# Fitting a minibinder to a nucleotidyltransferase domain

A phenylalanine sits on one of the target's helices, flanked by arginines, and the starting binder gathers its side chains around the ring. The target is a polymerase beta nucleotidyltransferase domain-containing protein from Ignavibacteria, and its partner is a 70-residue minibinder.

Target: MLSKELKSEIKKRLLAKFDLEKIILFGSQARGTANWKSDVDLLLIGDVKYDRFRMMTDALRSLGRMKYAFDVIILTSDEFEEDKYIPGTIARYAFKEGKVIYEK

Starting binder: QKKTKKELKKMVKKAIKEVEKLPLSPNAKKFLKEMKSYMKKISKDKDEELVILIYEQMYRTLQIMLKSNQ

A model of the two together, with the target as the first chain:
């Protein structure tokens, strides 16, 4: 259960650093099964302009000092669209259960 | 309490092997290749807390990939 204030802060920090098309909340927070220990799972959809895992690291850093443990995964629009119906992909997992918290 | 950097790296490597057994999409294969490359790069980073955070994120991502295939 993500508060309005937390969603706003996530968007503020990520959009200050990245040109994103979409941010999808998924996992336990999207399912409504989250508790105080639960991670906040975020799928960022946008261009991968340099090393994907370095971008994911930078995103984690931008969310630092918040009271939550974040997971950040970055996919391009093409990767998301190509994989969203394919079993065993992050795209499908987020597409089926996710909640869009930002869309350009 | 908290897992060590070495324990987490071992856990991530083991999870990668399990994910590699799955019928992966081309994008998922690329994602794993990039993950392995980045693990090599960050293993030398002096910010140990950051490296631990990244390994934890990799591990949870790999668990998502395993669950998505069920």
């Amino acid at each position: 259960m993500l508060s309005k204030e937390l969603k706003s802060e996530i968007k503020k920090r990520l959009l200050a650093k990245f040109d994103l098309e979409k941010i999808i909340l998924f996992g336990s927070q999207a399912r409504g099964t989250a508790n105080w220990k639960s991670d906040v799972d975020l799928l960022l959809i946008g261009d991968v302009k340099y090393d994907r895992f370095r971008m994911m690291t930078d995103a984690l850093r931008s969310l630092g000092r918040m009271k939550y443990a974040f997971d950040v995964i970055i996919l391009t629009s093409d990767e998301f669209e190509e994989d969203k119906y394919i079993p065993g992909t992050i795209a499908r997992y987020a597409f089926k259960e996710g909640k869009v918290i930002y869309e350009k | 309490q908290k897992k060590t950097k070495k324990e987490l790296k071992k856990m991530v490597k083991k999870a990668i092997k399990e994910v590699e057994k799955l019928p992966l999409s081309p994008n998922a294969k690329k994602f794993l290749k990039e993950m392995k490359s980045y693990m090599k790069k960050i293993s030398k980073d002096k910010d140990e807390e950051l490296v631990i955070l990244i390994y934890e994120q990799m591990y949870r991502t790999l668990q998502i990939m395993l669950k998505s295939n069920q």

All structures and outcomes here are computed predictions, untested by experiment.

The ring is target F53, and the binder meets it and the surrounding surface mainly with its second and third helices. Each mutant is built on, and compared with, the best design so far, called the baseline.

## Along the third helix

Binder R60 forms salt bridges with target D39 and D71. Does the R60F mutant bind more tightly than the starting design?

Prediction: Yes, more tightly, and it becomes the baseline. The ring lies against target F26, D41, D71 and I73. Covering nonpolar surface probably repays the loss of the salt bridges, which are often worth little when exposed to water.

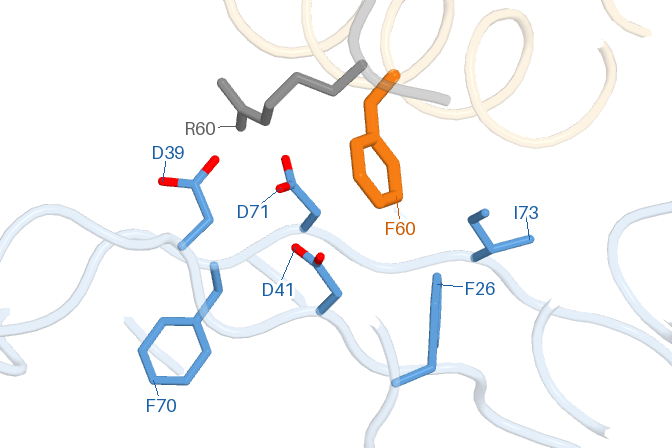
R60F near target F26, D39, D71 and I73, with the old side chain gray, the new one orange and target residues blue. In every panel, a dashed line is a polar contact in that particular model; some don't hold up in repeat predictions, and the text doesn't count them.

Binder L66 has no lasting contact with the target. Does L66I help or harm binding?

Prediction: Neither, really. Isoleucine makes no steady contact either, which likely explains it. The baseline stays.

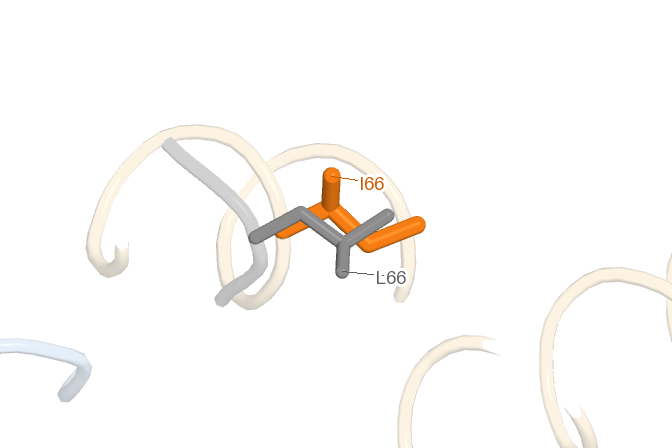
L66I, with no target residue close enough to draw.

Binder F60 covers the patch around target F26, while binder S68 hydrogen-bonds to the backbone of target G88 and T89 and touches Y93. Are F60Y and S68Q together likely to hurt the interaction?

Prediction: No, it probably stays the same, and neither is kept. Y60 hydrogen-bonds to target D41 but leaves F26. Q68 still touches target G88 and Y93, without serine's hydrogen bonds. The changes could each be neutral, or could offset each other.

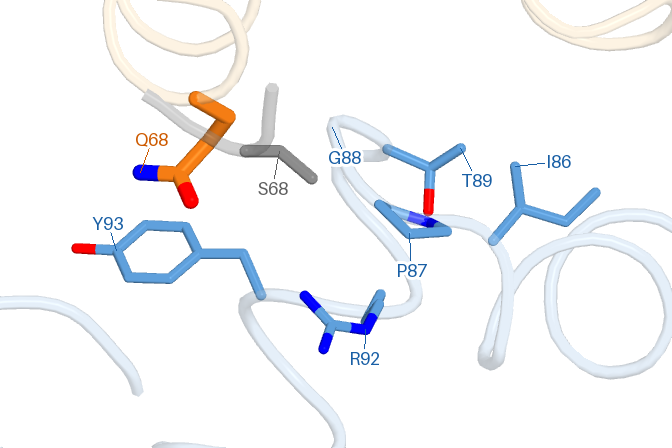
S68Q beside target G88, T89 and Y93.

What happens when S68Y alone replaces that serine against the target's G88–T89 loop?

Prediction: Binding probably deteriorates, so serine stays. Y68 hydrogen-bonds to target R31 and Y93 but lets go of the loop. Since glutamine also gives up the loop's hydrogen bonds, the ring's bulk may be the greater problem.

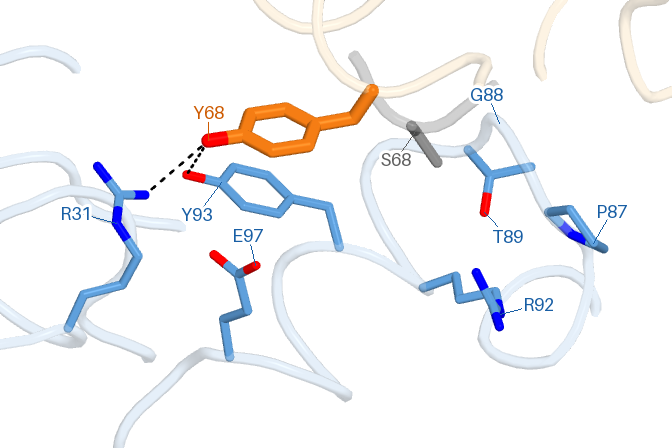
S68Y among target R31, G88, T89 and Y93.

A helical turn from S68, binder I64 nestles against target F26, I90 and Y93. Does a mutant with I64S and S68W bind more tightly than the baseline?

Prediction: No, less tightly, and both are dropped. S64 has no lasting contact, and W68 touches target G88 and Y93 without hydrogen bonding. Lost nonpolar packing, an oversized ring or both could be responsible.

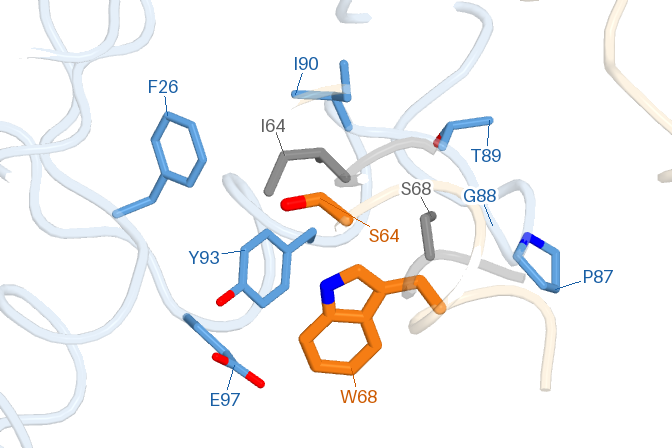
I64S and S68W with target F26, G88, I90 and Y93.

Toward the helix's other end, binder L50 rests on target T57. Is L50P a help or a hindrance?

Prediction: Neither, and leucine stays. Proline only grazes target R61, suggesting that the leucine's contact contributes little.

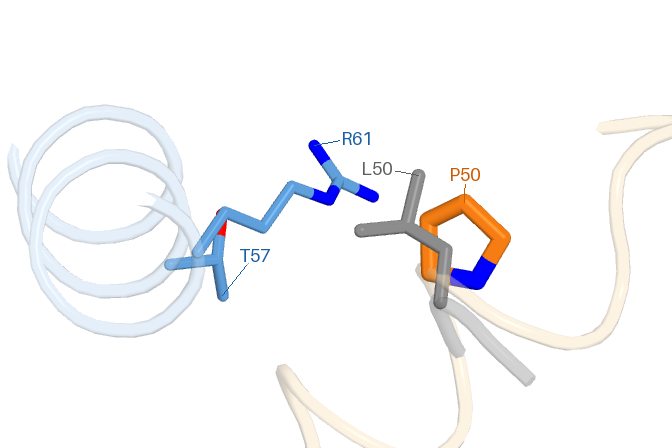
L50P near target T57 and R61.

Is trimming binder I64 with I64V likely to hurt, given its contacts with target F26, I90 and Y93?

Prediction: No, binding probably holds, and the baseline is unchanged. Valine keeps those neighbors and adds target I73, so a smaller nonpolar group seems sufficient.

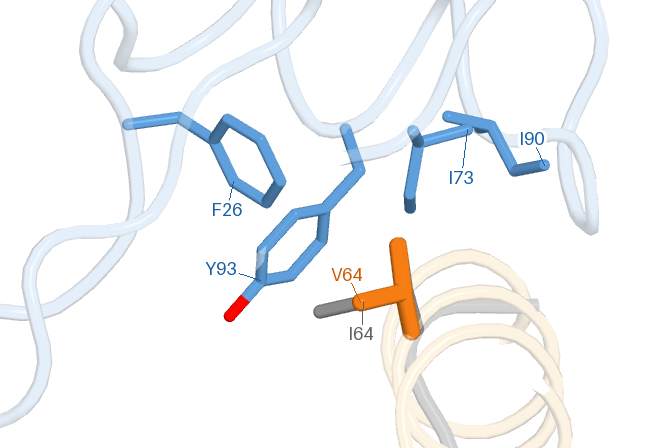
I64V among target F26, I73, I90 and Y93.

## Around target I90 and T57

On the binder's second helix, A28 just brushes target D83. What happens to binding with A28D?

Prediction: It probably improves, and A28D joins R60F in the baseline. The aspartate touches target I90 and hydrogen-bonds to its backbone, while binder N69 gains a bond to the backbone of target G88. These bonds plausibly outweigh the repulsion from nearby target D83.

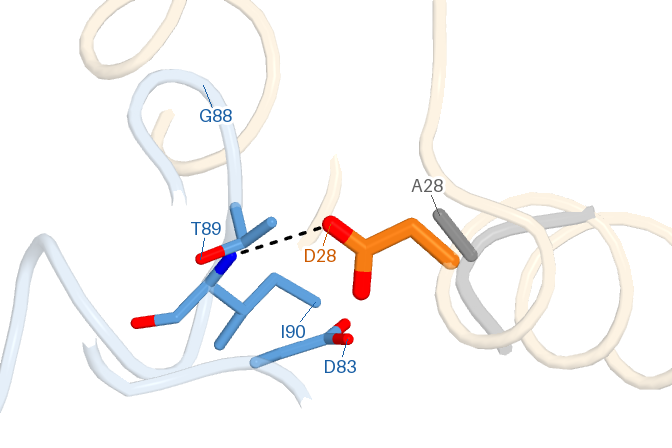
A28D beside target D83, G88, T89 and I90.

Binder L53 leans on target T57. Does the L53I mutant bind more tightly than the baseline?

Prediction: No, just as tightly, so leucine remains. Isoleucine meets the same threonine and apparently does the same job.

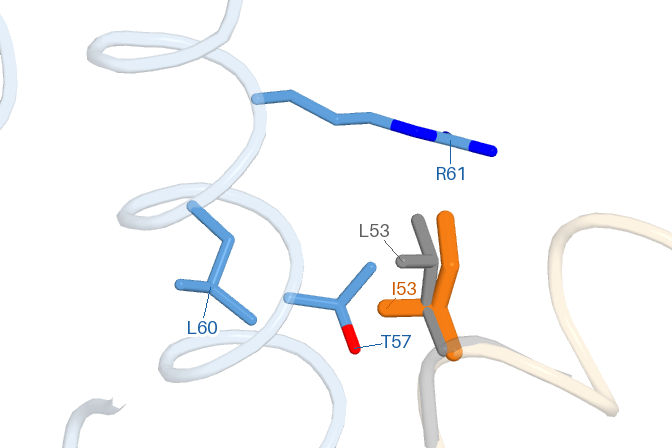
L53I near target T57, L60 and R61.

Binder F31 sits among target R52, F53, I73, L75 and I90. Does F31Y help or harm?

Prediction: Neither, really, and it is not kept. Tyrosine retains all those neighbors, and its hydroxyl seems to add little.

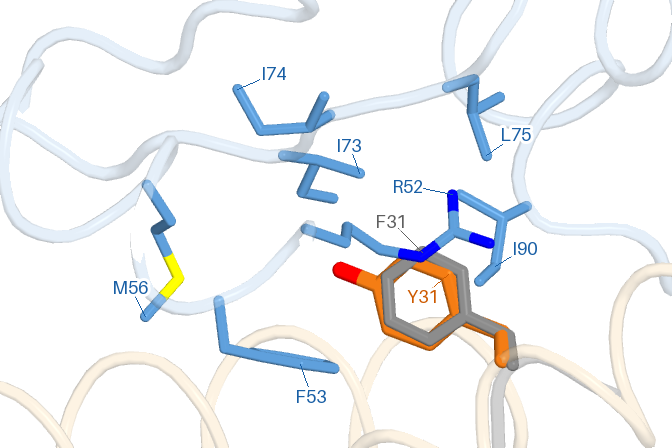
F31Y among target R52, F53, I73, L75 and I90.

Binder D28 holds the backbone of target I90, close to the like charge of target D83. Is D28F likely to hurt the interaction?

Prediction: Yes, it likely hurts a great deal, and aspartate stays. The ring touches target T89 and I90, but the hydrogen bond is gone and binder F31 loses contact with target I73 and I90. A large group here may disturb the neighboring packing.

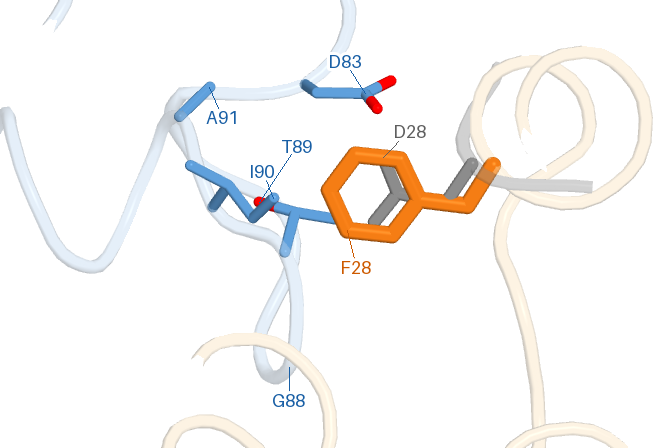
D28F beside target D83, T89 and I90.

Binder S25, in a loop, hydrogen-bonds to target D83, and binder L50 now touches target R61. What happens when the binder carries S25R and L50D?

Prediction: Binding probably stays level, and the baseline stands. R25 lies against target I86 and T89, while D50 forms salt bridges with target R54 and R61. Competition from water may limit what those charge pairs earn.

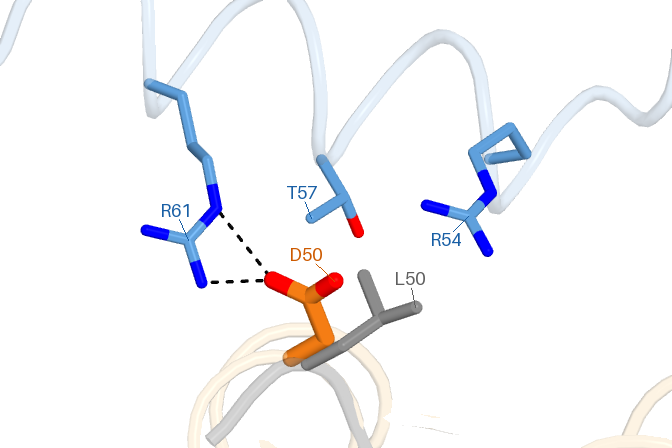
L50D near target R54, T57 and R61.

## The patch between target F53 and I90

Binder D28 and F31 both touch target I90, and F31 also reaches target I73 and L75. Does combining D28Y with F31L give tighter binding?

Prediction: No, weaker, and the pair is set aside. Y28 hydrogen-bonds to the backbone of target G88 and I90, while L31 touches only target R52 and F53. As with D28F, a ring at 28 accompanies lost packing at 31, though this mutant alone cannot assign blame.

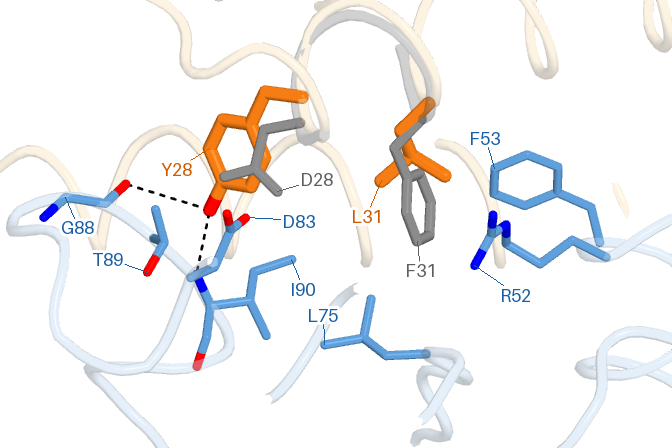
D28Y and F31L with target R52, F53, G88 and I90.

Binder M65 also rests on target I90, alongside binder F31. Do F31L and M65I together help or harm?

Prediction: They help, and both enter the baseline. L31 touches target R52, F53 and I90, and I65 stays on I90. The pair may fit this nonpolar surface more comfortably, but the contacts offer no clear explanation and neither change can take sole credit. The result does make D28Y the likelier culprit in the previous mutant.

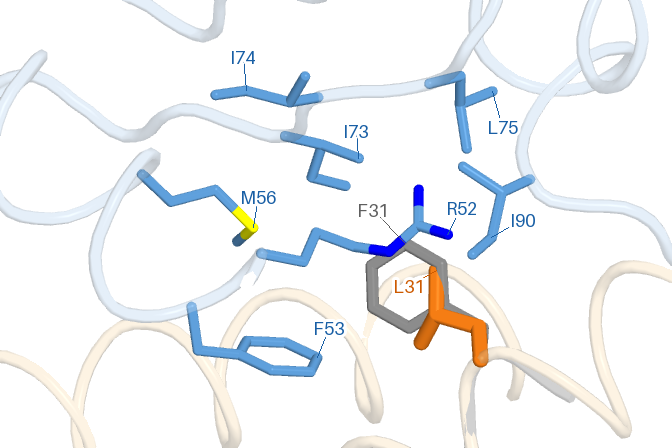
F31L among target R52, F53, I73 and I90.

Binder I54 touches target T57, and binder T61 touches target I73. Are I54T and T61I likely to hurt?

Prediction: No, the interaction probably stays the same, and neither is adopted. I61 reaches target M56, I73 and I90, while T54 only skims target T57 and binder S68 loses its hydrogen bonds to the target loop. Gains and losses may cancel.

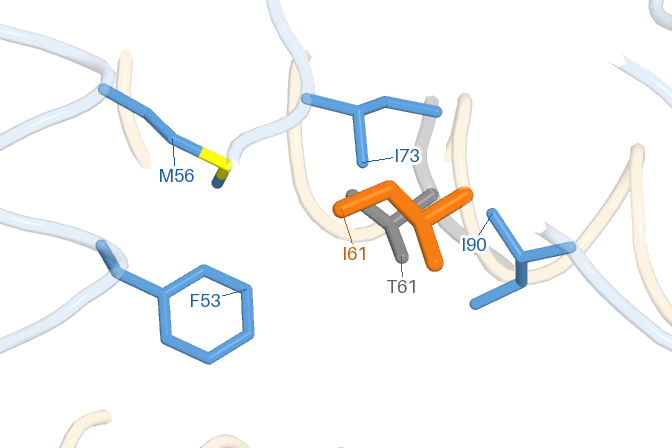
T61I among target F53, M56, I73 and I90.

## The acidic edge

Binder N27 lies against target E79 and hydrogen-bonds to target E82 and D83. What does N27S do to binding?

Prediction: It probably stays level, so asparagine remains. Serine keeps the contact with target E79 and the bond to E82, suggesting that the bond to D83 is dispensable.

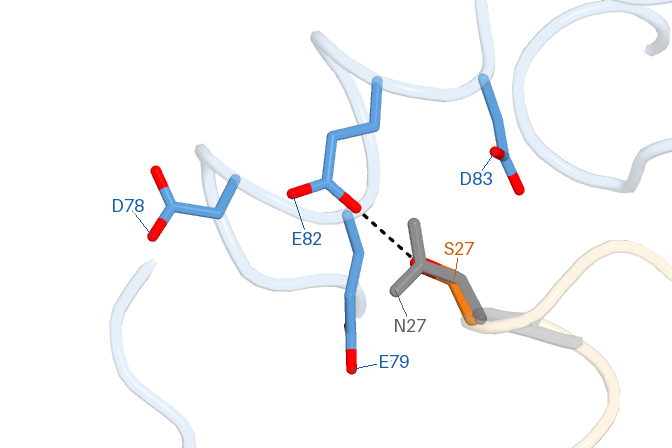
N27S beside target E79, E82 and D83.

Binder S25 hydrogen-bonds to target D83, and binder I54 rests on target T57. Does a mutant with S25E and I54A bind more tightly than the baseline?

Prediction: No, just as tightly, and the baseline holds. E25 settles against target I86 and T89, and A54 scarcely reaches target T57. Neither original contact appears essential.

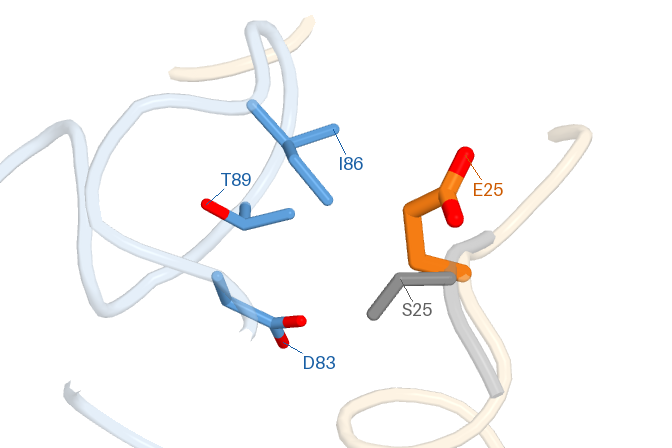
S25E near target D83, I86 and T89.

## What this target wants

The best design carries A28D, F31L, R60F and M65I. It is predicted to bind far better than the starting design, and its interface is modelled with confidence.

Final binder: QKKTKKELKKMVKKAIKEVEKLPLSPNDKKLLKEMKSYMKKISKDKDEELVILIYEQMYFTLQIILKSNQ

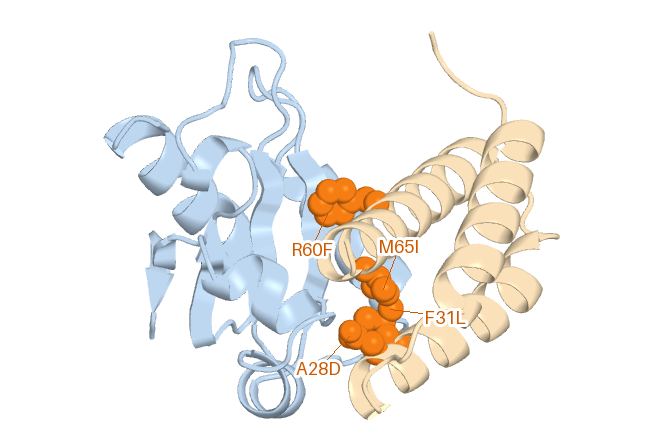
The final complex, with the target pale blue, the binder pale orange and side chains that differ from the start as orange spheres.

The predictions favor a nonpolar core over target F26, F53, I73 and I90. On the binder, that means an aromatic ring rather than arginine at 60, isoleucine or valine at 64, and leucine at 31 paired with isoleucine at 65. Binder M35, Y38 and M58 also surround target F53, and binder Q57 bonds to the backbone of target V72, though no mutant probes these positions.

Beside that core, the predictions favor compact polar side chains that hydrogen-bond to the target backbone from G88 to I90: aspartate at binder position 28 and serine at 68. Aromatic rings are best avoided at both, especially 28. Binder positions 25, 27, 50, 53, 54 and 66 appear tolerant of the changes tried, and added salt bridges at 50 bring no evident gain in predicted binding.